The target is an HpcH/HpaI aldolase/citrate lyase domain-containing protein from Prasinovirus, with the sequence: MNHIVLLIRIKKIKQFYKMNTSLTSLKNFSVVGVKTSFEDEGAHPLNVYKLRSVTNKVGLDLNIKIGGAEAKTDFKMAMEMDSDSVVAPMIESSFALSKFTEYSKHHDITRGINIESKQGVANLKSILESKYADDIDYICIGRSDLANSYEQDEKYILSDEFCDVVTDALTMIKHRGLMTCMGGTFDLRSYDFVKFLYENELIDKVETRYIIFKADENFISNFDDAITHALIFEYEYMKTLHEDRRTEMEEYSHRCDVIKKRLAGHIDFV

The starting design is a 76-residue minibinder, with the sequence: SQLKREPPALLERATAAVDRFEDLESRYYADPGGPDSPEGKRLAAQMKALRPVLAAHLTELQRRLKEVYAEQEAAQ

The two are predicted to dock like this:
Amino acid sequence: MNHIVLLIRIKKIKQFYKMNTSLTSLKNFSVVGVKTSFEDEGAHPLNVYKLRSVTNKVGLDLNIKIGGAEAKTDFKMAMEMDSDSVVAPMIESSFALSKFTEYSKHHDITRGINIESKQGVANLKSILESKYADDIDYICIGRSDLANSYEQDEKYILSDEFCDVVTDALTMIKHRGLMTCMGGTFDLRSYDFVKFLYENELIDKVETRYIIFKADENFISNFDDAITHALIFEYEYMKTLHEDRRTEMEEYSHRCDVIKKRLAGHIDFV
Amino acid sequence: SQLKREPPALLERATAAVDRFEDLESRYYADPGGPDSPEGKRLAAQMKALRPVLAAHLTELQRRLKEVYAEQEAAQ
């Protein structure tokens, strides 16, 4: 076997083993899935394939955020990767919702939208009253983007004012009969609000950058450990992506070195 | 109540072998004397000797990962 193939395969198996171990540990904290997108961190379809492969082996769902309401190419690719669910980001109107549902509703896949801007929150009632809300399964509140749309920093996410905005949105979504999810930046300071939402039956799932938890008693009781392990997984996954890119850079550098050796003492053009 | 499966030593040995090979390869291409020099030939011979070691590590890692996957599938 060629040594380049041996090195690549050893590195890949090592990556999968570490990711598998980390995700298996997360199953102790009510993890149900992994989320990714084709847009974030320069996500290449091969990165999404990596996550699909590991989630299949561990027995977890894959959720893919597409590039927008009309991102039909991303949706098709998510279907080809056998994704368990898709989510359309930044929905701000019933019209934008309709653009997503018109092509996606005919497929056997769980469908969600993100409400993650002040305009989306302002229009949430009209979105929920539209017939197009019948064609989705859940709505996720993306707190980081929502806070940014109010031109506030991450500390605003913990404020009573912002928490009231989110609580009111989740209440409206629940009254419409849809499943609820909350995303955005999570850390140990998020516990009190998450527990409040759980106790009031306003939240079904919680999403970190890459990990989806069922908001159940086990998750709430182990919140600190759950979030910590989600961040450990994110860190380990980012390390695999960095290693893959460094390997690609080193291959070009190696090729340059080979050419330099061939050119040593020569000016030939053949 | 998590099972502690011991492949860290296996992963560490495979990593060390990869690191050794990549070090030899880097030195081989950095050598100003080129591939036909005494140092270039010596480095090439050392890289060639590591190939069966790398193949053995790959086989062992593949076998172990297949076992881990089988255990996970049975637990589901």

The site centres on the target's helical N-terminal region, where Leu6, Leu7, Ile10, Ile13 and Tyr17 form a hydrophobic strip bordered by Arg9, Lys11 and Lys14. Two binder helices lie along it, reaching target His3, His254 and Lys261 at one end and Asn20 and Lys57 at the other. All structures and binding effects described here come from prediction, not from laboratory measurement. Each variant is made from, and compared with, the current lead, initially the starting design.

The first variant, p.Val68Leu/p.Gln72Glu, alters the second helix, where Val68 rests against target Tyr17 and Gln72 hydrogen-bonds to target Asn20 and Thr24. Weaker binding is computed for the pair, and it is set aside. No reliable placement emerges, so crowding by leucine cannot be distinguished from the cost of turning an amide into a carboxylate.

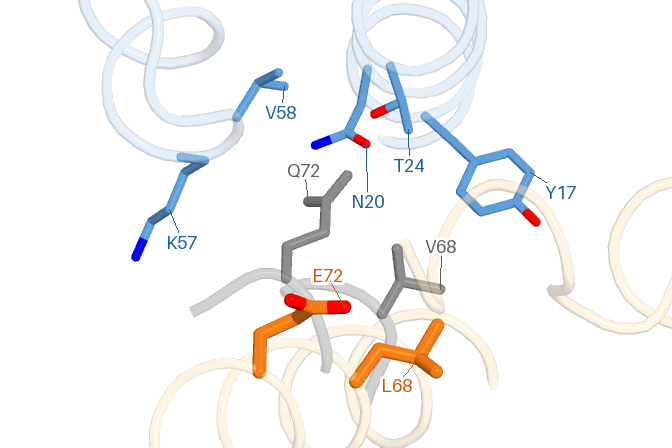
The p.Val68Leu/p.Gln72Glu substitutions, with old side chains in gray, new ones in orange and target residues, including Tyr17, Asn20 and Thr24, in blue. Here and below, any dashes link polar atoms that lie close in one sampled model; only those that persist from model to model count as bonds in the text.

In the first helix, p.Glu25Gly/p.Tyr29Phe replaces a glutamate that hydrogen-bonds to target His3 and touches His254, and a tyrosine lying against target His254, Val258 and Lys261. The variant is predicted to leave the binder less able to bind, and the lead stands. Its contacts are uncertain, but glycine removes a hydrogen-bonding side chain and may loosen the helix, while phenylalanine lacks the hydroxyl.

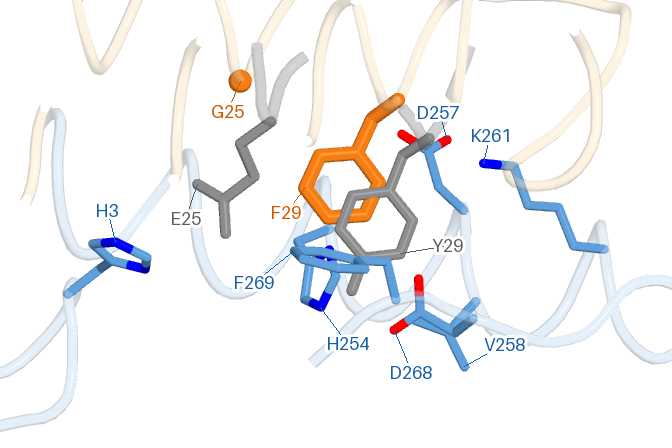
The p.Glu25Gly/p.Tyr29Phe substitutions near target His3, His254, Val258 and Lys261.

The p.Gln2Ile/p.Tyr28Leu variant changes Gln2, which has no consistent partner, and Tyr28, which makes a backbone hydrogen bond with target Lys261. The predicted strength of binding persists at about the same level, and neither change is kept. A backbone bond need not depend on the side chain, although the model is too uncertain to show whether this one survives.

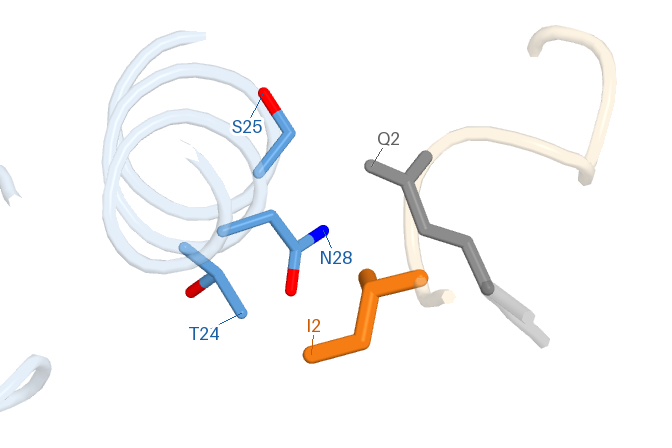
The p.Gln2Ile substitution with target Thr24, Ser25 and Asn28.

Both helices change in p.Glu22Tyr/p.Leu54Val: Glu22 forms a salt bridge with target Lys11, and Leu54 covers target Leu6, Leu7 and Ile10. The modelled interaction is weakened, and the variant is dropped. With no dependable structure, the loss of the charge pair and the shorter reach of valine are both plausible causes.

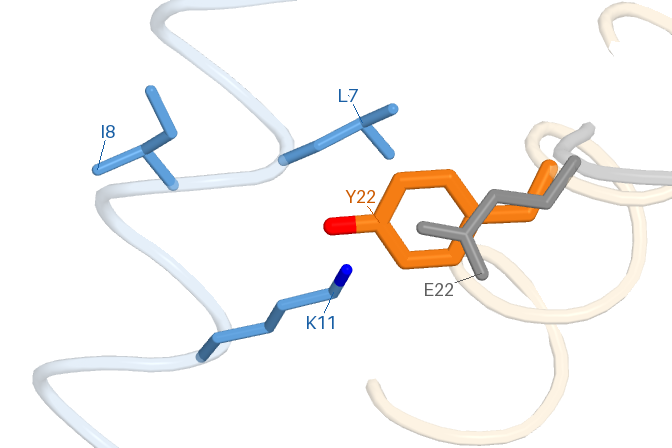
The p.Glu22Tyr substitution, overlaid on the lead's pose, with target Leu7, Ile8 and Lys11.

On its own, p.Glu25Thr replaces the glutamate that meets target His3 and His254. Predicted binding is lower, so Glu25 stays. The new contacts are unresolved, but threonine is probably too short to reach both histidines, and its branching suits a helix less well.

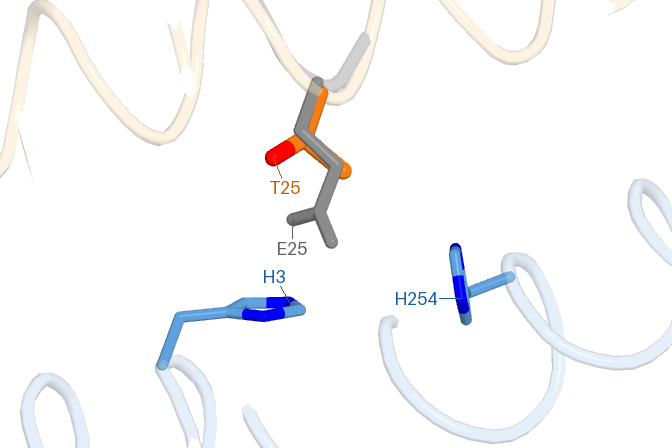
The p.Glu25Thr substitution, overlaid on the lead's pose, with target His3 and His254.

The p.Arg51Pro substitution affects a second-helix arginine that only grazes target His3 and Leu6. It is expected to weaken binding and is not retained. The binder cannot be placed with confidence; proline, lacking a backbone amide hydrogen, may distort the helix leading into binder Leu54 and Leu58.

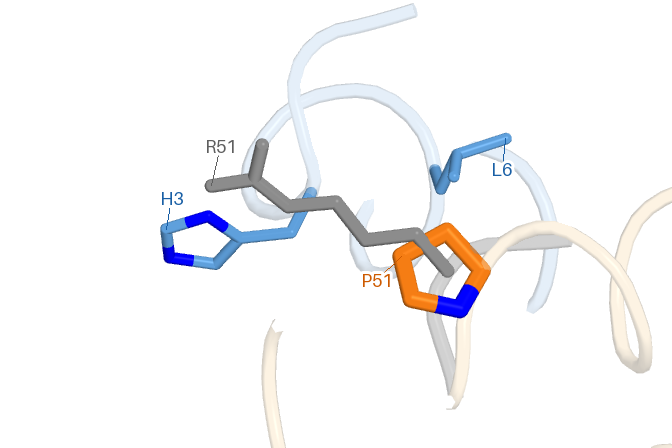
The p.Arg51Pro substitution, overlaid on the lead's pose, with target His3 and Leu6.

Next, p.Pro8Asp/p.Tyr28Trp replaces Pro8, which has no stable target contact, and Tyr28, with its backbone bond to target Lys261. Tighter binding is computed, and this variant becomes the current lead. Asp8 finds no partner and Trp28 only brushes Lys261, while binder Leu11 gains contact with target Lys18. Removing proline may steady the first helix, but the contacts explain little and neither substitution can be credited alone.

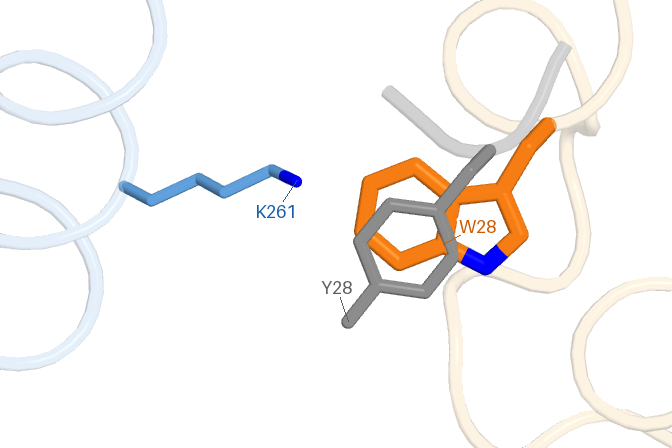
The p.Tyr28Trp substitution beside target Lys261.

The p.Leu61Val variant shortens a second-helix residue that, in this lead, lightly touches target Ile10, Ile13 and Lys14. It is predicted to leave the binder far less able to bind, and Leu61 is kept. No trustworthy pose results. Such light contacts hardly explain so large a loss, though leucine's length and helix preference may support the surrounding packing.

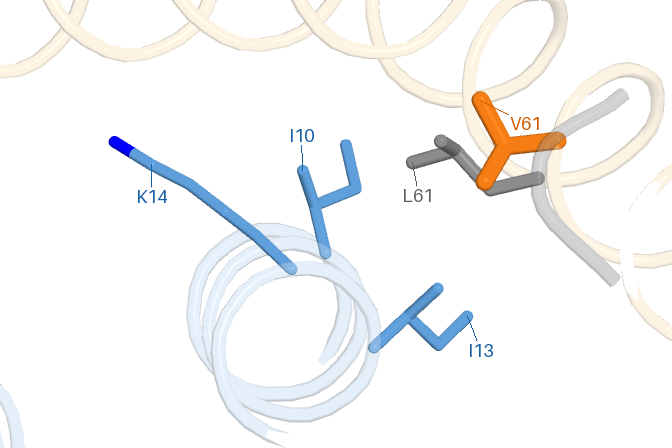
The p.Leu61Val substitution with target Ile10, Ile13 and Lys14.

In the same helix, p.His57Phe/p.Gln62Glu changes His57, which makes no lasting target contact, and Gln62, which lies against target Ile13. The predicted strength of binding grows, and both substitutions join the current lead. Glu62 keeps the Ile13 contact and adds a salt bridge to target Arg9, Phe57 remains unengaged, and binder Leu11 loses target Lys18. Pairing an acid with the strip's basic border is a likely benefit, although Phe57 may also contribute.

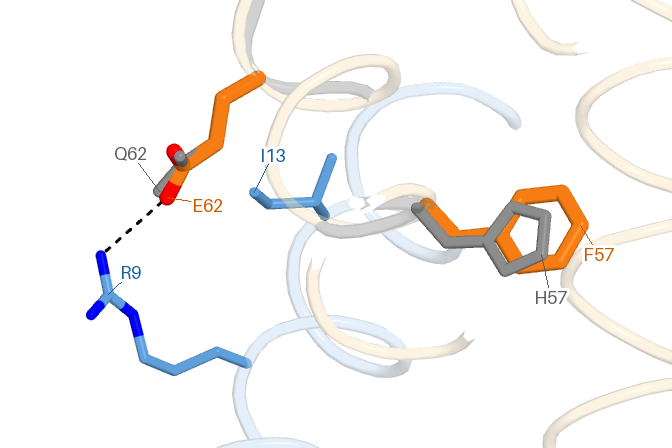
The p.His57Phe/p.Gln62Glu substitutions with target Arg9 and Ile13.

Further along that helix, p.Arg64Leu replaces an arginine in marginal contact with target Tyr17. The modelled interaction is greatly strengthened, making this variant the current lead. Leu64 packs against Tyr17, probably extending the nonpolar enclosure that binder Pro7, Leu11 and Val68 give the ring. Elsewhere, binder Tyr29 picks up contact with target Val258, and both Tyr29 and binder Asp31 gain backbone hydrogen bonds to target Lys261. Contacts from binder Glu62 to target Ile13 and binder Gln76 to target Val58 lapse.

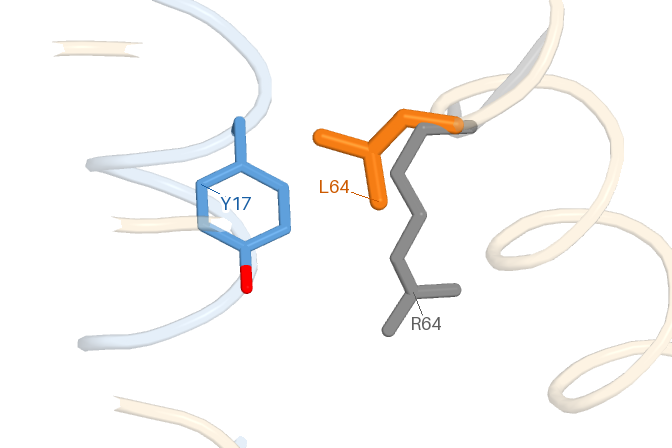
The p.Arg64Leu substitution beside target Tyr17.

The p.Leu61Tyr variant puts an aromatic ring where leucine now sits against target Ile10 and Ile13. Predicted binding is far lower, and the lead is unchanged. The ring's position cannot be established, but together with the valine result this suggests a space fitted to leucine, tolerating neither a shorter nor a bulkier replacement.

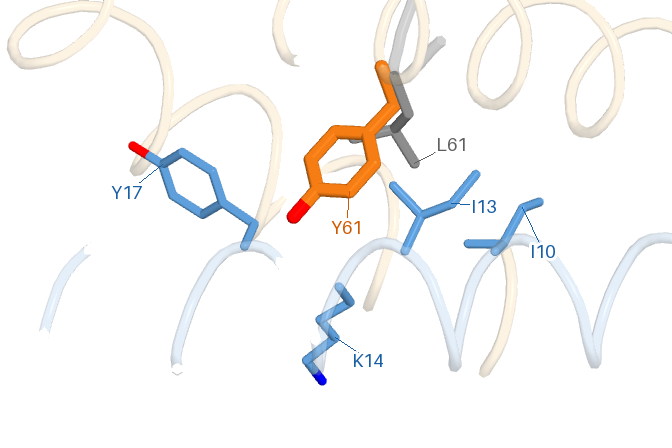
The p.Leu61Tyr substitution with target Ile10, Ile13, Lys14 and Tyr17.

In p.Arg63Lys/p.Gln72Glu, the second helix loses an arginine with no regular target partner and a glutamine that hydrogen-bonds to target Asn20. The pair is expected to weaken binding greatly and is discarded. Lys63 stays unengaged, Glu72 still bonds to Asn20, and binder Ala55 gains contact with target Leu6. However, binder Tyr29 loses target Val258, and both backbone bonds to target Lys261 disappear. Glu72 also features in an earlier unfavorable pair, but it is never isolated, and the local contacts do not explain these distant losses.

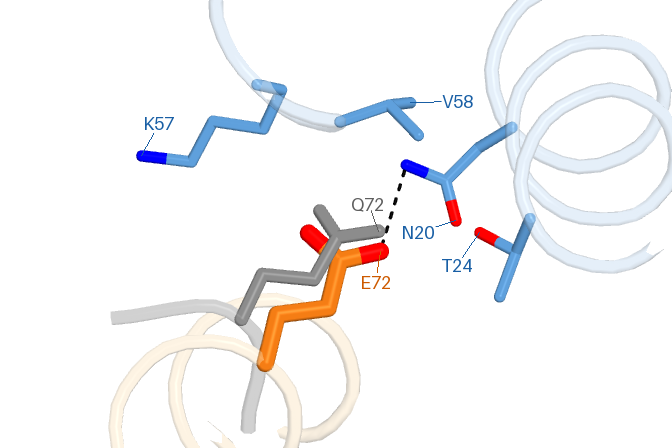
The p.Gln72Glu substitution with target Asn20, Thr24, Lys57 and Val58.

The p.Glu25Tyr/p.Leu61Val variant changes the glutamate at target His3 and His254 together with the leucine at target Ile10 and Ile13. Much weaker binding is computed, and neither substitution is adopted. The bound arrangement is uncertain. Val61 could account for the loss, given its earlier effect alone, so the contribution of Tyr25 is unknown.

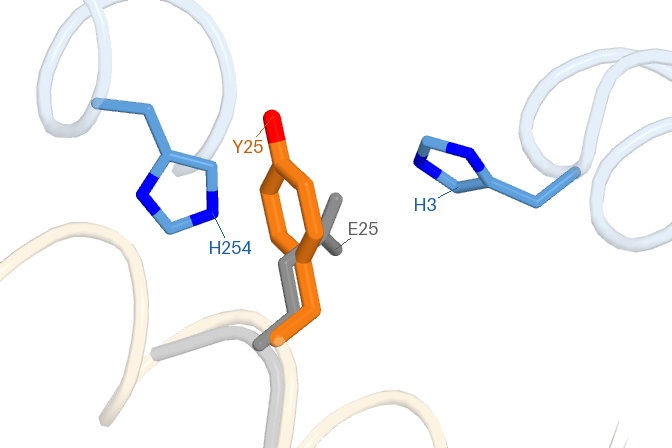
The p.Glu25Tyr substitution, overlaid on the lead's pose, with target His3 and His254.

The p.Ala30Ser/p.Leu64Arg variant alters a first-helix alanine that skims target Asp257 and Lys261, and returns the leucine on target Tyr17 to arginine. It is predicted to leave the binder far less able to bind, so the lead stands. Neither new residue holds a target contact, and binder Asp31 loses its bond to Lys261, while binder Glu62 and Gln76 regain target Ile13 and Val58, respectively. This largely reverses the changes seen with p.Arg64Leu, pointing to position 64 without excluding an effect of Ser30.

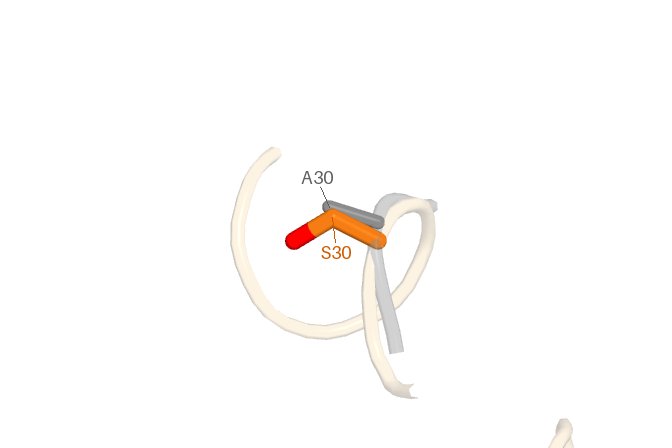
The p.Ala30Ser substitution, with the lead overlaid on the variant's pose and no target residue near enough to draw.

The best design overall carries p.Pro8Asp/p.Tyr28Trp/p.His57Phe/p.Gln62Glu/p.Arg64Leu. It has a confidently modelled interface and is predicted to bind far better than the starting design. Its sequence is: SQLKREPDALLERATAAVDRFEDLESRWYADPGGPDSPEGKRLAAQMKALRPVLAAFLTELERLLKEVYAEQEAAQ

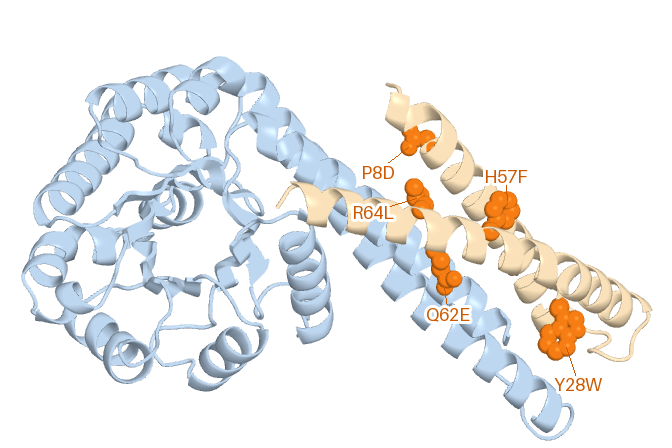
The final complex, with the target in pale blue, the binder in pale orange and side chains that differ from the start as orange spheres.

For this target, the predictions favor continuous nonpolar cover of the hydrophobic strip. Binder Val18, Phe21, Leu54 and Leu58 cover the region around target Leu7 and Ile10, binder Leu61, Leu65 and Tyr69 continue over target Ile13 and Phe16, and binder Pro7, Leu11, Leu64 and Val68 surround target Tyr17. Single substitutions give the clearest support for leucine at binder positions 61 and 64.

At the borders, the models favor complementary polar groups: binder Glu22, Glu62 and Glu25 facing target Lys11, Arg9 and His3, respectively, and binder Gln72 at target Asn20, although only Glu25 is tested alone. Backbone bonds from binder Tyr29 and Asp31 to target Lys261 accompany the best predicted binding. The changes to avoid are resizing Leu61, restoring arginine at 64, shortening Glu25, placing proline at 51 within the second helix and, more tentatively, introducing an acid at 72.